This site on an RNA-binding S4 domain-containing protein from Bacteroidota sets hydrophobic side chains among charged groups and exposed backbone. A binder has to cover the nonpolar surface without burying polar atoms that are left with no partner. All structures and binding effects described here come from computation rather than measurement.

Target sequence: MRVDKFLWAVRVFKTRSMASQHCREGKVFVDGKAVKPAREVKVGEVVNVRKGAVTFSYEVVSFPRSRVGAALVPDHMRDVTAPEEKEKLEMIRLAQQDRPKGVGRPTKRDRRDWEKAFRS

Starting minibinder, 65 residues: SEERTRRIAEEAIAHPEEAVEILIEEEYEGLLAIRAYLRKHYPERSRRILRVINAILRIHEKEMQ

The site includes a target helix bearing K88, I92, A95 and Q96, and a stretch from R50 to V54 in which G52 and A53 form a turn between strands. The binder's helix 4 lies along that helix and reaches the turn. Its helix 2 meets the target's V54, I92, W114 and F118, and the loop that follows faces the target's basic K27, R50 and K51. Every mutation is in the binder and is made on the best design so far.

## Mutant 1

E25→Y + E63→Y ranks far worse than the starting design. In the loop, Y25 keeps contact with target K51 and adds F56 and F118, hydrogen bonding to the latter's backbone. On helix 4, Y63 hydrogen bonds to target E84 and rests against K88, but the salt bridge to K88 is gone. Either ring could be responsible, and the added contacts do not explain the drop.

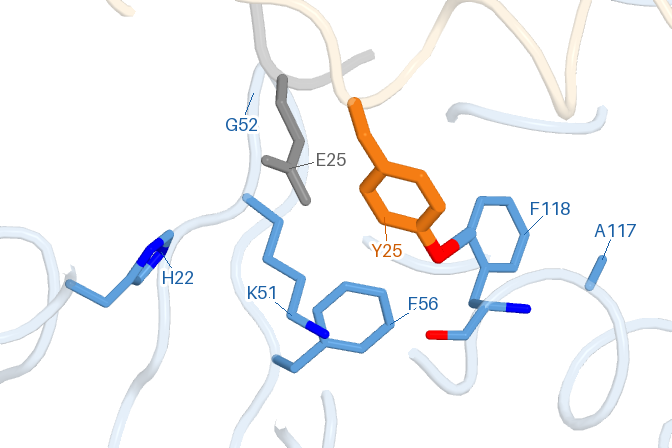
E25→Y, with the old side chain in gray, the new one in orange, and target residues including K51, F56 and F118 in blue. These views use one predicted model apiece and draw its polar contacts as dashes; the description keeps to bonds found in a majority of the models.

## Mutant 2

Predicted affinity falls sharply with V52→F + I59→F + H60→M. The original helix 4 residues cover the target's Q96, I92, K88 and A53, whereas the mutant cannot be placed reliably. Two new phenyl rings may overcrowd this face, although there is no trustworthy structure to confirm it.

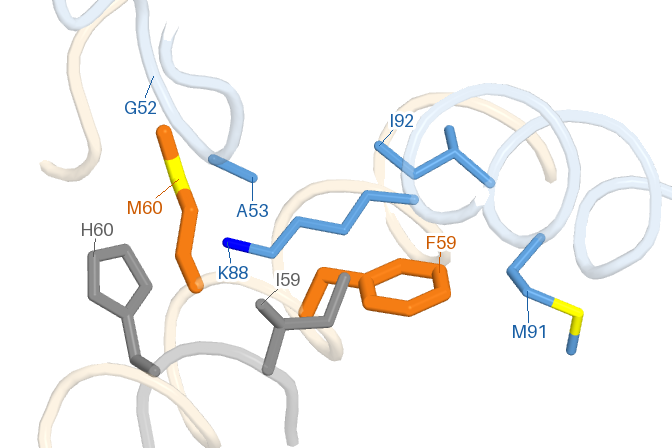
I59→F + H60→M near target G52, A53, K88 and I92.

## Mutant 3

I24→M leaves predicted affinity essentially unchanged, and the starting design stays. This helix 2 position retains target V54 and F118 and now reaches F56, L89 and I92, while binder V20 loses target W114. That loss, or the cost of ordering a flexible methionine, may cancel the benefit of wider reach.

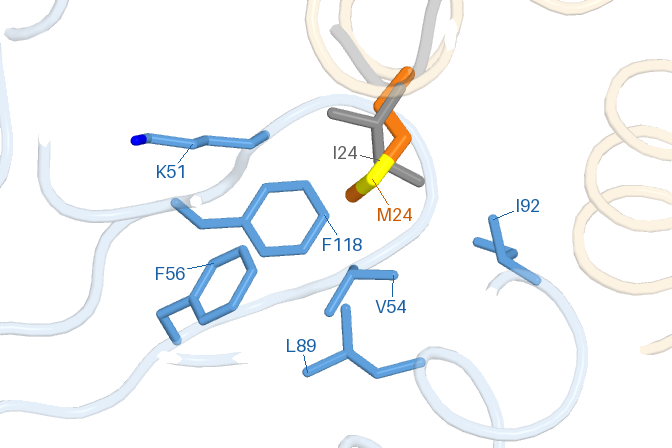
I24→M among target V54, F56, L89, I92 and F118.

## Mutant 4

R48→D + R51→Y, both on helix 4, is expected to reduce affinity greatly. D48 forms a salt bridge with target R99, and Y51 lies against R99 and P100, but the hydrogen bond from R51 to the target's A95 backbone disappears. The binder shifts, and helix 2 loses contacts with target W114 and F118. The new interactions seem a poor exchange for the original seating.

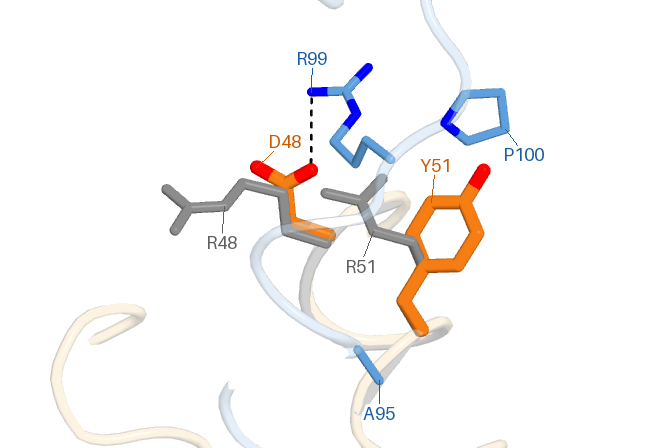
R48→D + R51→Y with target A95, R99 and P100, the old binder overlaid on the new pose.

## Mutant 5

V20→I ranks better and becomes the best design so far. On helix 2, valine touches target I92, W114 and F118. Isoleucine gives up W114 but reaches R93 and Q96, and binder H60 also picks up target G52. The extra carbon plausibly fills space against the target helix, where even arginine and glutamine offer nonpolar stems to lean on.

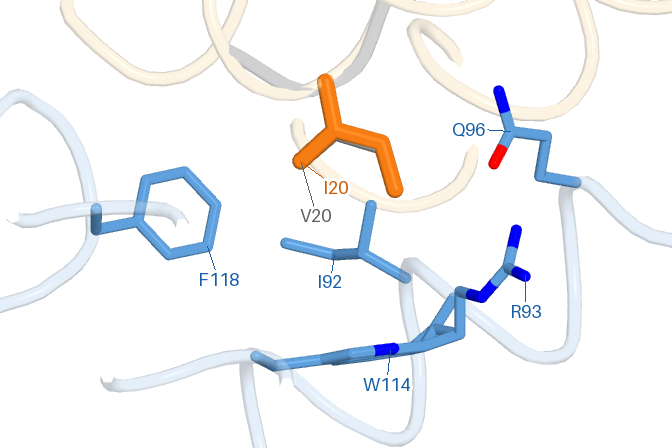
V20→I beside target I92, R93, Q96, W114 and F118.

## Mutant 6

With E26→R + A55→I, predicted affinity falls steeply. Loop position 26 only grazes target G52 with either residue. On helix 4, I55 extends alanine's contact with target I92 to M91 and A95, while binder I20 and E21 both lose target F118. Added bulk at 55 may disturb the fit elsewhere, though the charge reversal at 26 could contribute.

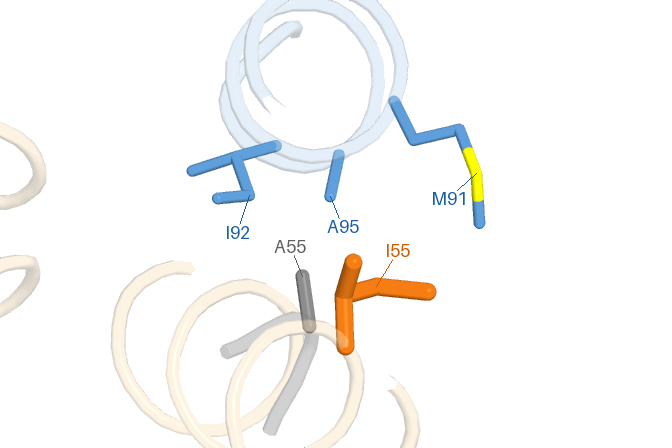
A55→I facing target M91, I92 and A95.

## Mutant 7

E21→N + R51→A + E63→K ranks much worse. On helix 2, N21 lets go of target F118. Alanine at 51 cannot reproduce arginine's hydrogen bonds to the target backbone at A95 and Q96, or its salt bridge with D98. K63 bonds to the target's A53 backbone but puts a positive charge beside K88, formerly a salt bridge partner. Each is a plausible cost.

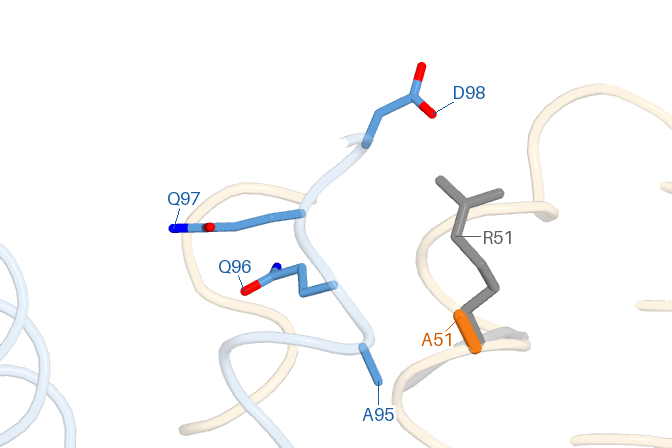
R51→A alongside target A95, Q96, Q97 and D98.

## Mutant 8

Predicted affinity rises with E25→W + H60→F + E63→N, and all three are carried forward. W25 trades a salt bridge with target K51 for ring contact with F13, H22 and K51. On helix 4, F60 covers target G52 and A53 as histidine does, but with a less polar ring. N63 hydrogen bonds to target K88 and the A53 backbone, and removes a negative charge near E85. Better burial and reduced repulsion may both help, but their shares cannot be separated.

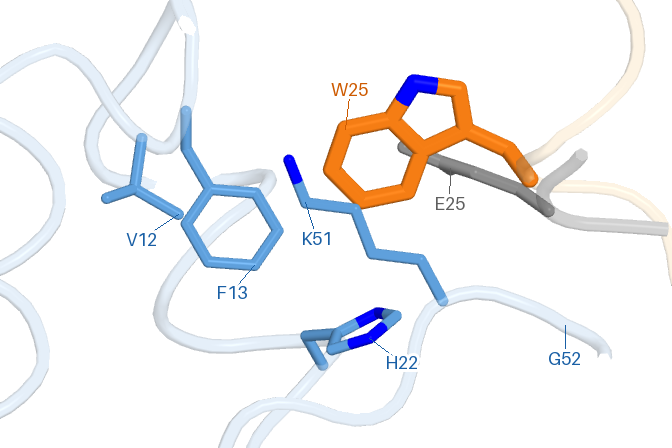
E25→W with target V12, F13, H22 and K51.

## Mutant 9

R51→K + I56→K ranks far worse than the best design so far, and no dependable binding arrangement emerges. Beforehand, R51 bonds to the target's A95 backbone and pairs with D98, while I56 on helix 4 sits against target I92. Putting a charge into that hydrophobic contact is probably costly, and lysine at 51 may add to the damage.

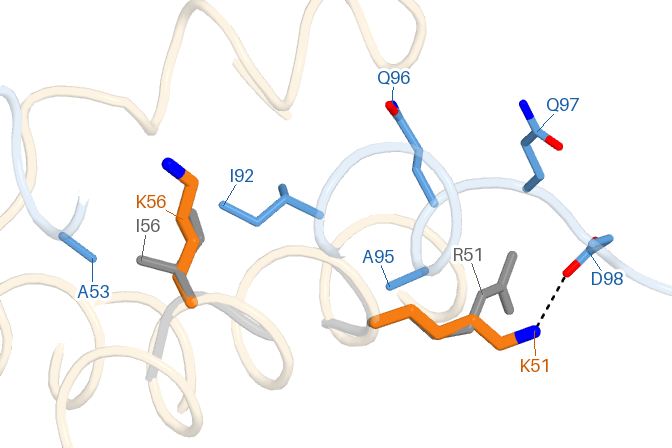
R51→K + I56→K near target A53, I92, A95 and D98.

## Mutant 10

R48→V + R58→I is expected to enhance affinity, and both helix 4 mutations are kept. V48 settles against target Q96, which arginine only brushes. Position 58 has no lasting target contact before or after. The closer fit at 48 is the visible explanation, but removing two positive charges near a target rich in basic residues could also matter.

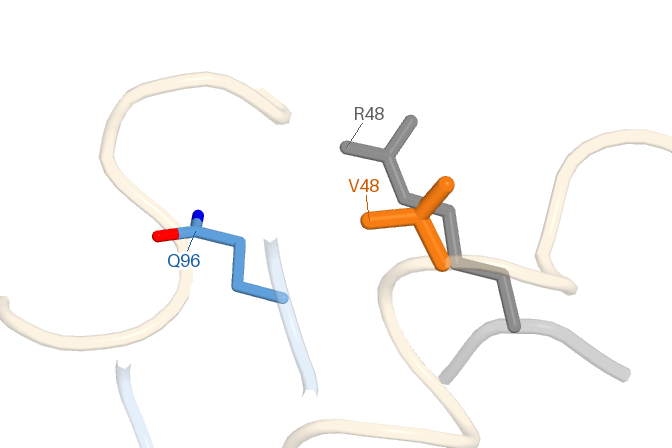
R48→V next to target Q96.

## Mutant 11

A large fall in predicted affinity follows R51→K + I58→V + F60→M. Binder K51 forms a salt bridge with target D98 but lacks the hydrogen bond to the A95 backbone. M60 still covers target G52 and A53, and V58 stays off the interface. Charge alone may be insufficient at 51, or the turn may prefer a flat ring at 60.

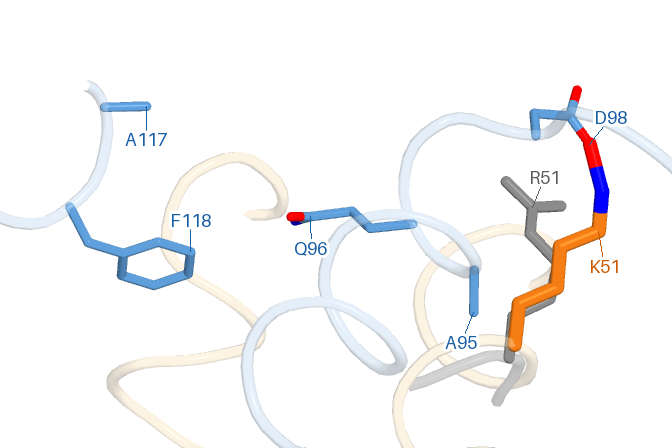
R51→K with target A95, Q96 and D98.

## Mutant 12

E27→Q + R51→V + I58→T ranks far worse, and its placement on the target is uncertain. Neutral glutamine cannot keep the salt bridges from loop residue E27 to target K27 and R50, and valine's side chain cannot hydrogen bond to the target's A95 backbone. Losing polar anchors on separate parts of the site probably matters more than the change at 58.

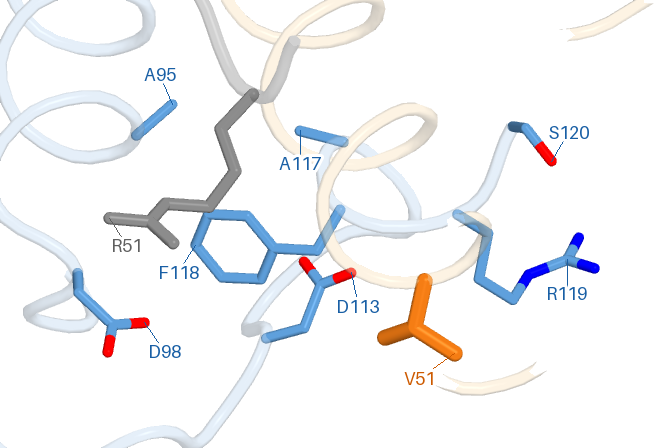
R51→V, superimposed on the earlier design's pose, with target residues including A95, D98 and F118.

## Mutant 13

E17→A + I20→Q + I58→L is expected to reduce affinity. Q20 holds on to target I92 but loses R93 and Q96. Loop position 17 remains at the fringe of target Q96, and L58 gains contact with target D113. The thinner, more polar contact at 20 is the likeliest cause, in keeping with the earlier benefit of isoleucine.

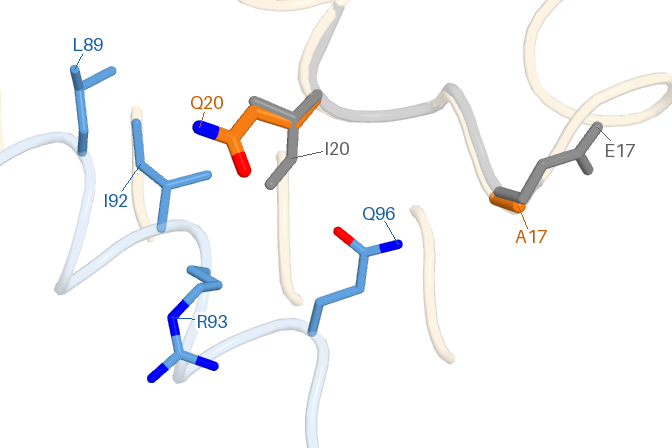
E17→A + I20→Q beside target L89, I92, R93 and Q96.

## Mutant 14

Predicted affinity drops heavily with I20→Y + F60→W. Y20 touches target L89 and I92 and makes a backbone hydrogen bond to Q96, but no longer lies against R93 or Q96. W60 keeps the same partners as phenylalanine. Other contacts rearrange, with binder A55 leaving target I92 and P16 losing its bond to target Q96, which suggests that the larger rings are hard to accommodate.

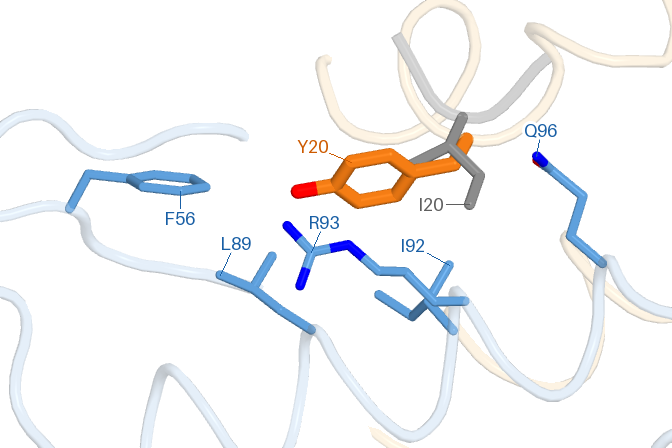
I20→Y among target F56, L89, I92, R93 and Q96.

## Mutant 15

E17→F + F60→W + N63→T ranks worse. F17 hardly reaches target Q96, much like glutamate, and W60 finds nothing beyond target G52 and A53. The clearest change is at 63, where threonine loses the hydrogen bonds to target K88 and the A53 backbone. Asparagine's amide, with separate donor and acceptor atoms, seems better suited to bridging them.

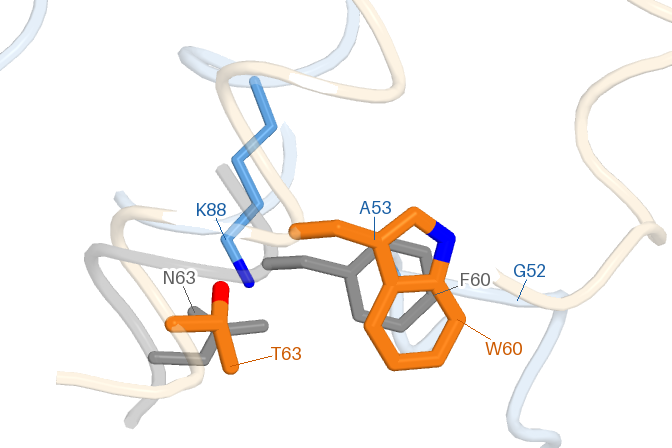
F60→W + N63→T at target G52, A53 and K88.

## Mutant 16

E27→A + R51→K + F60→H is expected to reduce affinity severely, and the modelled complex is too uncertain to read. The mutations remove the acid that pairs with target K27 and R50, replace the arginine that bonds to target A95, and return a more polar ring to the turn. Their individual costs remain unknown.

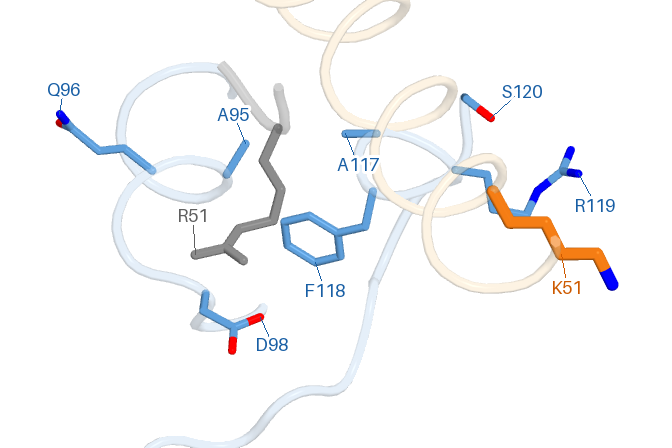
R51→K, placed on the earlier design's pose, near target A95, Q96 and D98.

## Mutant 17

With R51→P + I59→Q, predicted affinity falls. Proline loses the bond to the target's A95 backbone and the contact with D98, and may strain helix 4. Q59 retains target K88 and I92 but not A53. Binder I24 and V48 also lose target V54 and Q96, respectively. The contacts do not explain why this fall is milder than in the other mutants that replace R51.

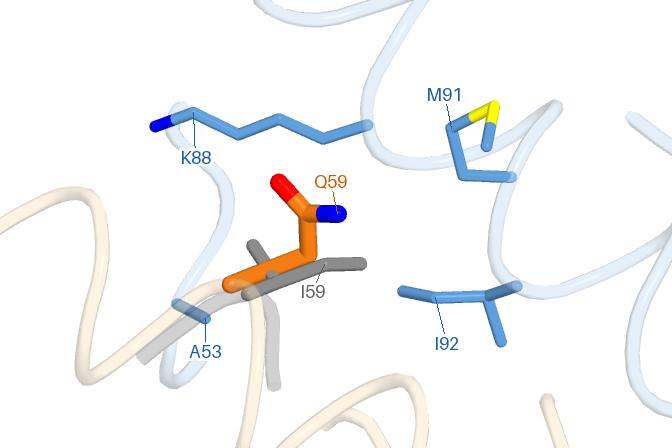
I59→Q with target A53, K88, M91 and I92.

## Mutant 18

A55→F alone ranks far worse. The ring adds target A95 and W114 to the existing I92 contact, and binder I58 gains target W114 and F118, while R51 loses target D98. Taken with the mutant containing A55→I, this suggests that a small residue lets the two helices approach properly, and that extra contacts cannot compensate for bulk here.

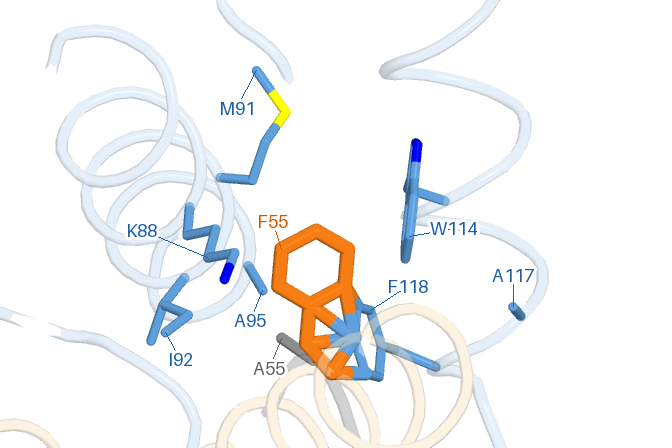
A55→F amid target M91, I92, A95, W114 and F118.

## Mutant 19

P16→I + I24→G + R51→Y lowers predicted affinity greatly and yields no reliable bound structure. Before mutation, the backbone of loop residue P16 bonds to target Q96, while I24 touches target V54 and shares a backbone hydrogen bond with G52. Glycine removes that side chain and may loosen helix 2, and tyrosine is unlikely to preserve arginine's bond to target A95. No single cause is isolated.

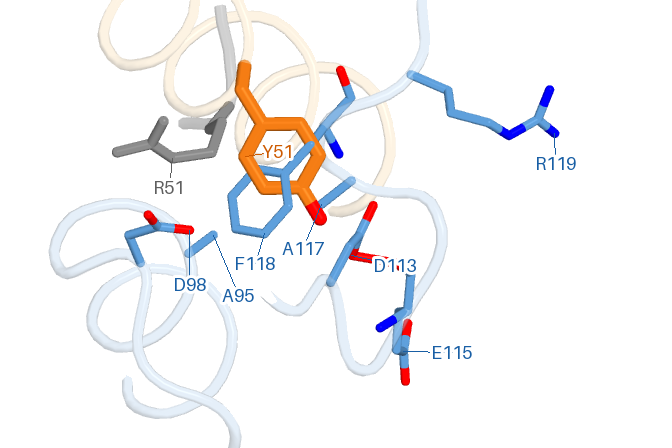
R51→Y, overlaid on the earlier design's pose, with target residues including A95, D98 and F118.

## The resulting design

The best design overall is mutant 10, which carries V20→I + E25→W + R48→V + R58→I + H60→F + E63→N. It ranks far better than the starting design, and its interface is predicted with confidence.

Final sequence: SEERTRRIAEEAIAHPEEAIEILIWEEYEGLLAIRAYLRKHYPERSRVILRVINAILIIFEKNMQ

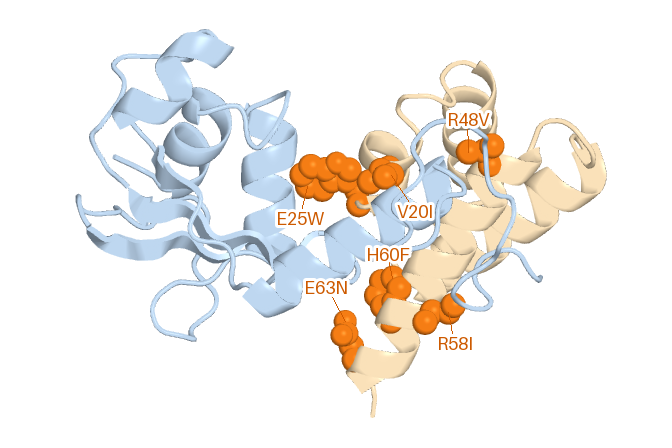
The final complex, with the target in pale blue, the binder in pale orange, and side chains that differ from the start as orange spheres.

## What this target wants

The predictions favor compact aliphatic side chains against the target helix. Binder I20, A55, I56 and I59 gather around target I92, while V48 and V52 meet target Q96. The firmest evidence comes from single mutations: isoleucine outranks valine at 20, alanine far outranks phenylalanine at 55, and methionine offers no advantage over isoleucine at 24, opposite target V54.

In the favored design, aromatic rings sit around the target's turn, with W25 against target F13, H22 and K51, and F60 over target G52 and A53. Polar side chains each have specific partners: E27 pairs with target K27 and R50, N63 links target K88 to the A53 backbone, and R51 donates a hydrogen bond to the target's A95 backbone. W25, F60 and N63 are supported as a set. Every mutant that replaces R51 or E27 ranks worse, so both are worth keeping, although neither is ever changed alone.

The predictions argue against bulk at 55 and, less directly, against aromatic rings at 20, 52 and 59 or polar side chains at 20, 56 and 59. They also caution against choosing a residue simply because it touches more of the target, since several mutants gain contacts and still rank far worse.